Mutations in a minibinder against ribosomal protein uL23

The target was large ribosomal subunit protein uL23 from Micrococcus luteus: MSGSINKDPRDVIIAPVVSEKSYGLIDEGKYTFLVDPRSNKSEIKQAVERIFNVDVASVNTLNRSGKRRRTRFGWGQRKSTKRAIVTLKDGTIDIFGGPLA

The starting design was a 93-residue minibinder: HEPVLYFRFPRPTERALDIVLDVIRREARGARRPRMRAEIERLGDGEWELEVRIRWIDADGRPRRMRGIINFARADRAEVRDFARALRRRVEQ

Backbone model:
Amino acid sequence: MSGSINKDPRDVIIAPVVSEKSYGLIDEGKYTFLVDPRSNKSEIKQAVERIFNVDVASVNTLNRSGKRRRTRFGWGQRKSTKRAIVTLKDGTIDIFGGPLA
Amino acid sequence: HEPVLYFRFPRPTERALDIVLDVIRREARGARRPRMRAEIERLGDGEWELEVRIRWIDADGRPRRMRGIINFARADRAEVRDFARALRRRVEQ
């Protein structure tokens, strides 16, 4: 992987993502974030650990192509997104009042 | 830099409203004088985006703000508008 650049953790972890599923996963110590599409699992783990001062057990990523929208001239694509489900070894993340700006 | 929260739901249901409210109230713990503004955008094929901007005074008397970006996979304008009005009413209570 050519990811030798030291990325700012806040450029890797963009924002929490809340859905019916992810909201329910919080009780299981699992947190869903919107992340930089170019980031890998190791970068995401390190970023979460630095931002929230926690130990991460695992990271699962999900790529989502930007949804296609039909226009009268064809389709357009919204910006692609990447989500990460981060599982903690212990502790919790206060994503609702925490340090993410 | 303004905190941003992303929400994704199939439809603008009462459950979606409850989740959004709970998250906003936790983000804005101890909020006084909360005010919300909303913008609605059609994304096509029944999909909609509701952007909410919320400002409040925290427990220490400091002004705070946040943005919520709420995507609905299937809705019409009236449903999203009603969701936004209900959310605003609950936020500003």

The site centred on a target strand running from Ala15 to Val18, which paired with the binder's first strand. Nearby, the target offered Glu20, Tyr23 and Phe96 to the binder's first helix, and carried a basic patch that included Arg64, Lys67, Arg69 and Arg83. All structures and binding changes here are computed predictions rather than observations. Each variant was made from, and compared with, the best design up to then, called the parent.

E2N left the modelled interface essentially unchanged. Neither glutamate nor asparagine made a steady target contact from this loop near the binder's N-terminus. Binder Leu43 lost its packing with target Arg69 at no evident cost, and the parent was kept.

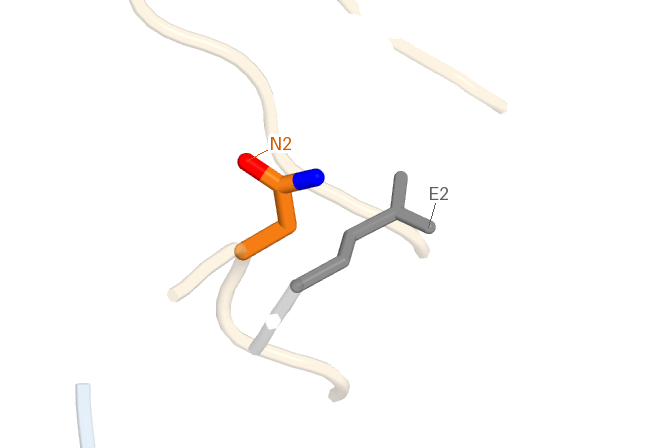
E2N, with the old side chain gray and the new one orange; target residues, blue in close-ups, are too distant to appear here. Throughout, dashed lines are the polar contacts of just the one model drawn; some don't hold up in repeat predictions, and the text doesn't count them.

With F7I and A73L, the modelled interface deteriorated. Binder Phe7, on the first strand, had rested against target Val18, while the binder's loop residue Ala73 had no lasting contact. That makes F7I the likelier cause, but the variant could not be placed reliably on the target.

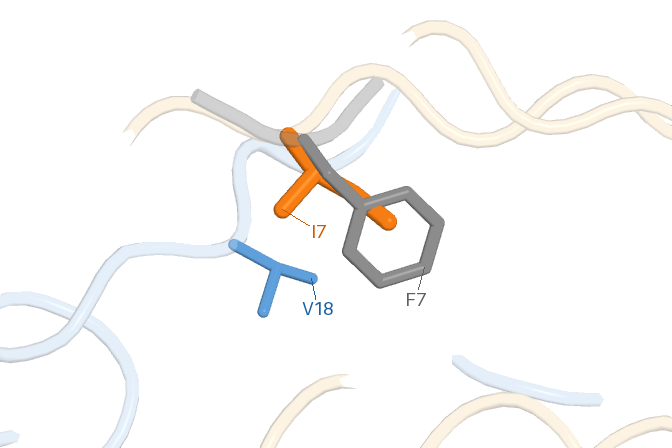
F7I beside target Val18.

The modelled interface also deteriorated with L5K and D22N. Leu5 on the binder's first strand had packed against target Pro16, and Asp22 on its first helix had hydrogen-bonded to target Tyr23. Lysine may suit that nonpolar spot poorly, though no dependable pose emerged and either mutation could be responsible.

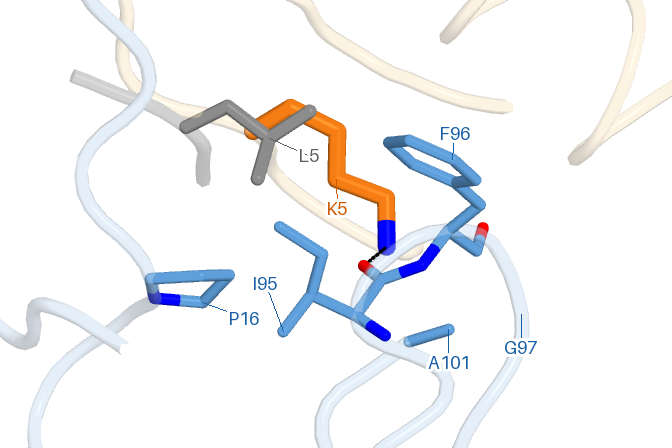
L5K with target Pro16, Ile95 and Phe96.

L5F alone improved the modelled interface. Phenylalanine kept the contact with target Pro16 and also reached Ile95 and Phe96, suggesting that the ring filled a hydrophobic space that leucine could not span. Binder Tyr6 gained packing with target Val17, and binder Glu27 a hydrogen bond to the backbone of target Gly97. This variant became the parent.

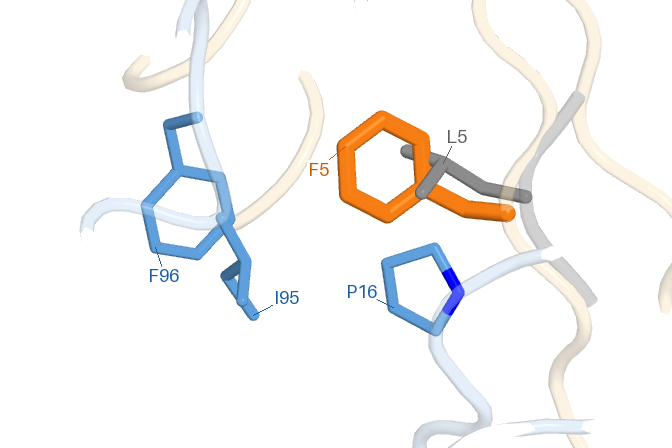
L5F among target Pro16, Ile95 and Phe96.

Combining Y6E with R26N made the modelled interface deteriorate. Binder Glu6 preserved the backbone hydrogen bonds to target Pro16 and Val18, but lost the tyrosine's packing against target Ala15 and Leu34. In the binder helix, Asn26 still met target Phe96 as arginine had, so the missing ring is the more plausible explanation.

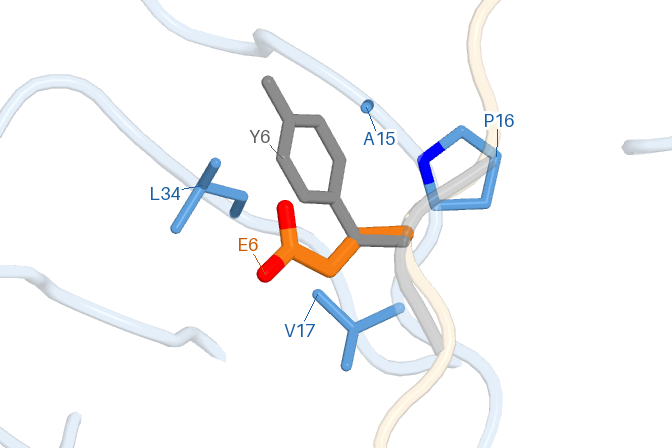
Y6E with target Ala15, Pro16, Val17 and Leu34.

R8D and L43F together improved the modelled interface, and both were carried forward. Binder Arg8 had put a positive charge near target Arg83; aspartate instead formed salt bridges with target Arg64 and Arg83, keeping the backbone bond to Val18. On the binder's second strand, Leu43 had only grazed target Arg69, whereas phenylalanine lay against Lys67, Arg69 and Arg78. Either the charge reversal or the added packing could have helped.

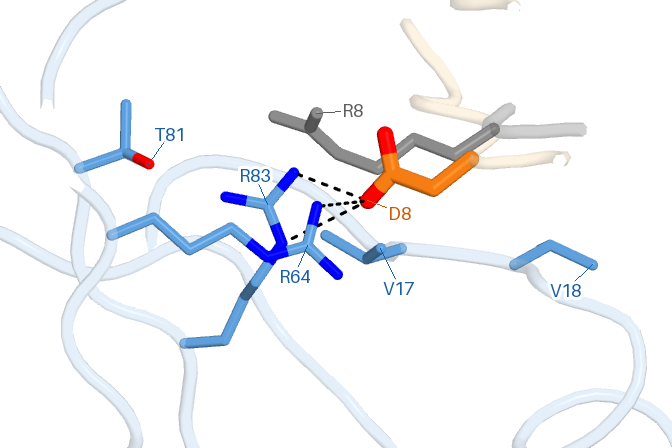
R8D with target Val18, Arg64 and Arg83.

F9H caused the modelled interface to deteriorate sharply. Phe9, on the binder's first strand, had packed against target Ser19 and Glu20, and the histidine variant had no trustworthy pose. Although those neighbours are polar, a smaller, more polar ring apparently could not replace phenylalanine.

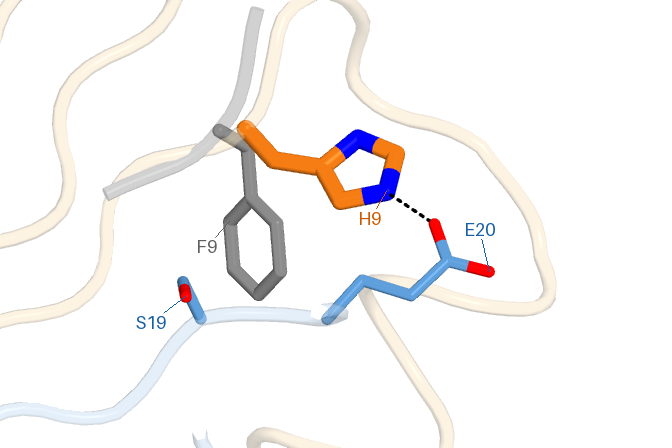
F9H beside target Ser19 and Glu20.

With Y6W and F9N, the modelled interface again deteriorated greatly. Binder Asn9 held no steady contact, while binder Trp6 reached target Arg78 but lost Ala15 and the backbone bond to Pro16. The binder shifted, its Phe5 leaving target Pro16 and its Val23 leaving target Val18. Since Phe9 was removed too, tryptophan cannot be judged separately.

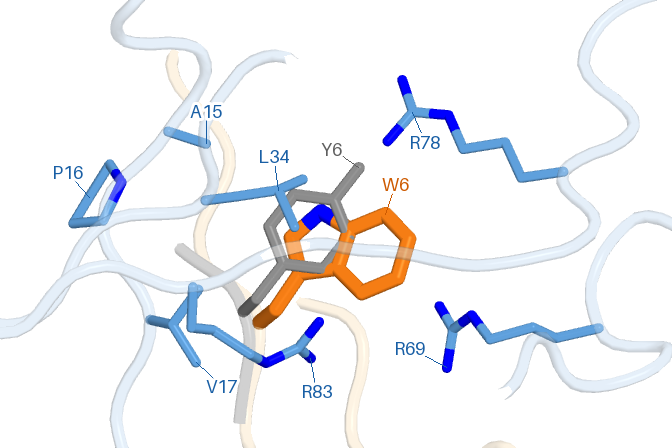
Y6W with target Ala15, Val17, Leu34 and Arg78.

F5Y with V23F brought a large deterioration in the modelled interface. Binder Tyr5 traded packing against target Ile95 for a hydrogen bond to its backbone. In the binder helix, Phe23 added target Tyr23 and Ile95 to valine's contacts with Val18 and Phe96. The contacts alone do not explain the loss, though two rings may have crowded one patch.

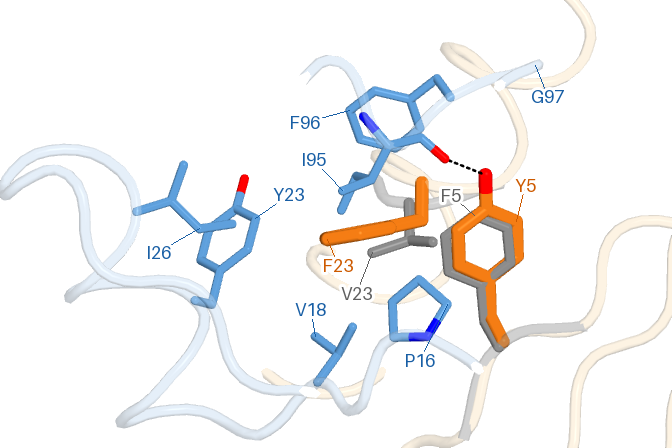
V23F and F5Y with target Pro16, Val18, Tyr23, Ile95 and Phe96.

After F9N and E41D, the modelled interface deteriorated. Here binder Asn9 hydrogen-bonded to target Glu20 but no longer packed against Ser19, and Asp41 on the binder's second strand lost glutamate's faint contact with target Arg69. Binder Phe5 and Val23 again parted from target Pro16 and Val18, so new hydrogen bonds seemingly did not repay the lost packing.

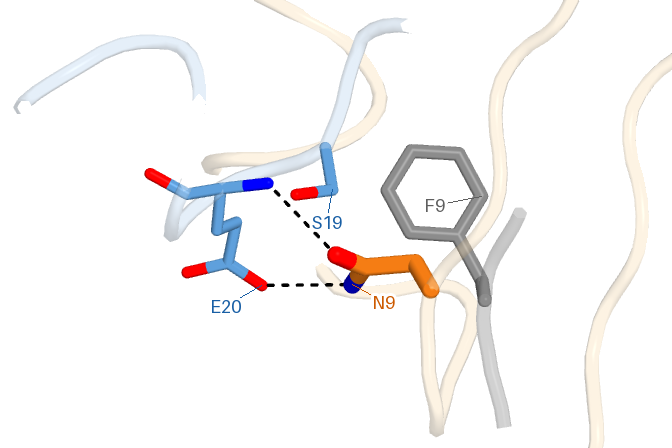
F9N beside target Ser19 and Glu20.

The modelled interface deteriorated severely with F7D and E27Q. Binder Asp7 gave up phenylalanine's packing against target Val18 for a backbone bond to it and salt bridges with target Arg64, Arg78 and Arg83. The pose moved, and binder Phe5 lost target Pro16 and Phe96, while Gln27 in the binder helix stayed against Phe96. The basic patch may have drawn the new carboxylate over, pulling the strand out of register.

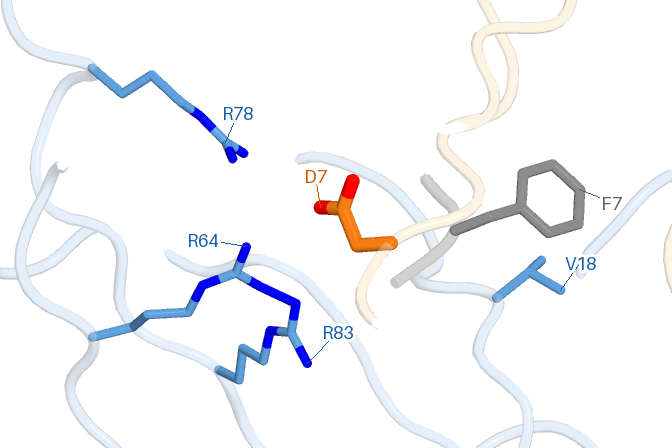
F7D with target Val18, Arg64, Arg78 and Arg83.

F9R by itself made the modelled interface deteriorate markedly. The arginine lost the packing against target Ser19 and Glu20 and sat near the like charge of target Arg64. Binder Phe7 took over those contacts, while binder Phe5 and Val23 each lost one. Repulsion may have contributed, but removal of the phenyl ring was common to every mutation at this position.

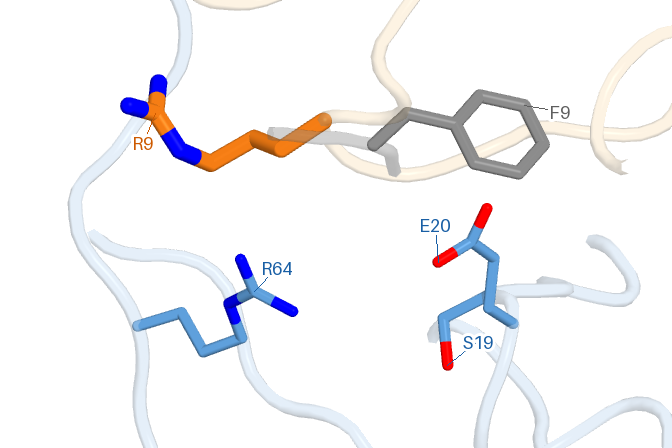
F9R with target Ser19, Glu20 and Arg64.

With V4L and E27T, the modelled interface improved, and this variant became the parent. On the binder's first strand, Val4 had merely brushed target Ala15 and Pro16, whereas leucine packed against Ala15. Binder Thr27 scarcely reached target Phe96 and lost glutamate's hydrogen bond to Gly97. Leucine's longer reach is the more visible gain, but neither mutation was tested alone.

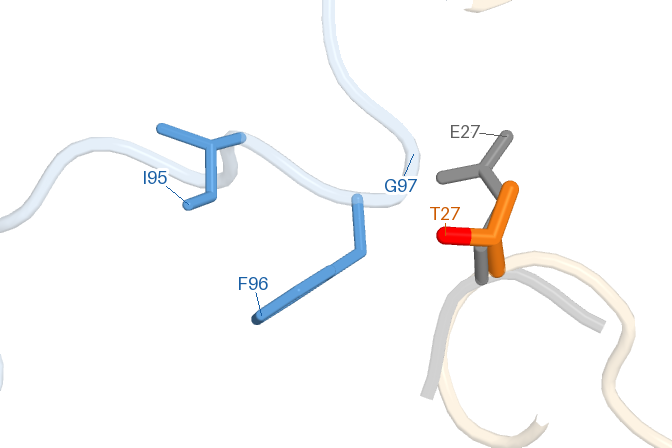
E27T near target Ile95, Phe96 and Gly97.

F5Y and F43L left the modelled interface about level, so the parent stayed. Binder Tyr5 retained packing with target Pro16, Ile95 and Phe96 and added a hydrogen bond to the Ile95 backbone. Binder Leu43 replaced packing against target Arg69 with a backbone hydrogen bond. Unless the effects cancelled, both were tolerated, which points tentatively to V23F for the earlier loss with F5Y.

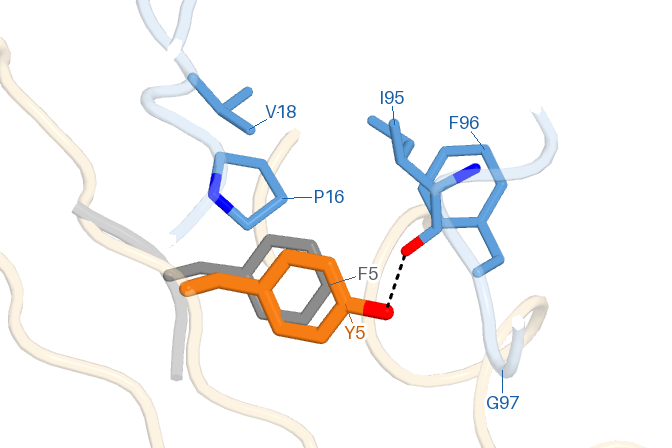
F5Y with target Pro16, Ile95 and Phe96.

Under L4F and T27S, the modelled interface deteriorated. Binder Phe4 met target Ala15 as leucine had, and binder Ser27 gained a hydrogen bond to the backbone of target Phe96. However, binder Tyr6 lost its own contact with target Ala15, perhaps displaced by the bulkier neighbour.

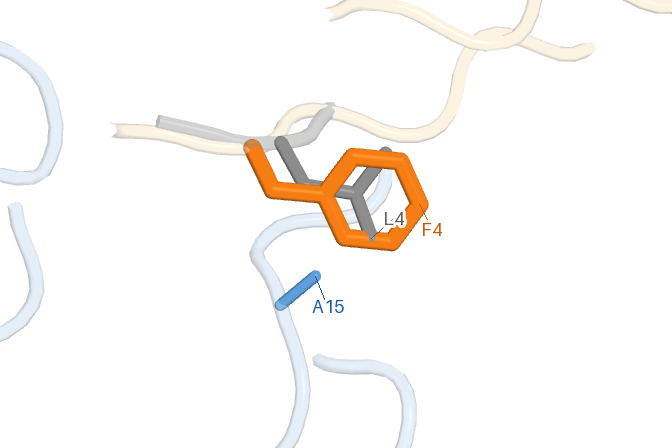
L4F beside target Ala15.

F7P produced a steep deterioration in the modelled interface, leaving no reliable pose. Proline removed the ring that had covered target Val18, as the other mutations at binder position 7 had. It also lacks a backbone NH and fits strands poorly, so it probably disturbed the pairing.

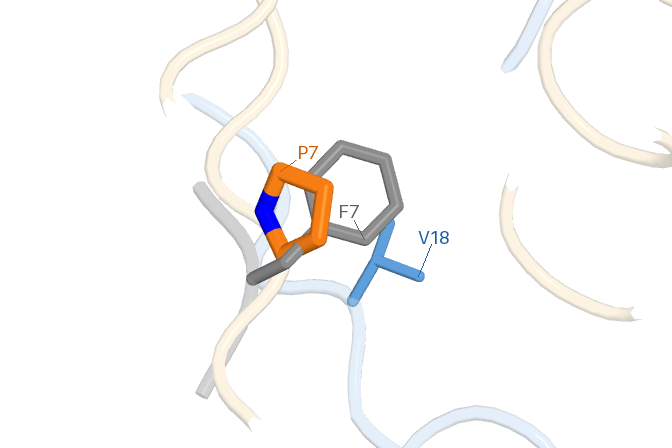
F7P beside target Val18.

The best design carried V4L, L5F, R8D, E27T and L43F, and its confidently modelled interface was greatly improved over the start: HEPLFYFDFPRPTERALDIVLDVIRRTARGARRPRMRAEIERFGDGEWELEVRIRWIDADGRPRRMRGIINFARADRAEVRDFARALRRRVEQ

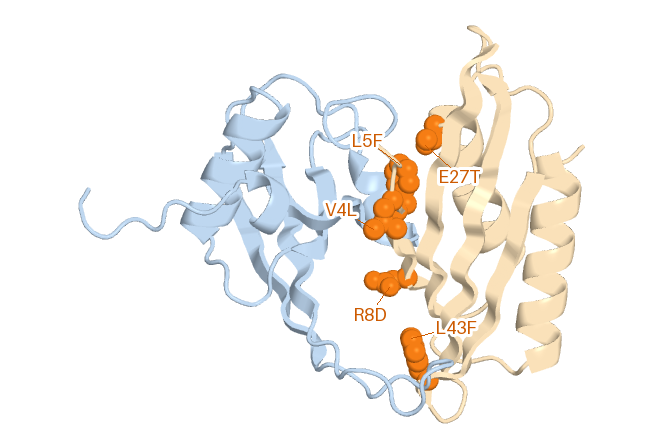
The final complex, with the target pale blue, the binder pale orange and side chains that differ from the start as orange spheres.

The predictions favor a binder strand paired with target Pro16 and Val18 and lined with hydrophobic side chains. That means Leu4 against target Ala15, an aromatic ring at position 5 against target Pro16, Ile95 and Phe96, Tyr6 across target Ala15, Val17 and Leu34, Phe7 on target Val18, and Phe9 against target Ser19 and Glu20. They also favor acidic residues facing the basic patch: binder Asp8 met target Arg64 and Arg83, while binder Glu41, Glu47 and Glu49 engaged target Lys67 or Arg69. Binder positions 2 and 43 appeared more forgiving.

The predictions argue most strongly against replacing binder Phe7 or Phe9. With less certainty, because the mutations came in pairs, they disfavor charge at binder positions 5 and 6, a positive charge at 8, and bulky rings at 4 and 23. Extra hydrogen bonds or salt bridges did not rescue variants that lost the strand's hydrophobic packing.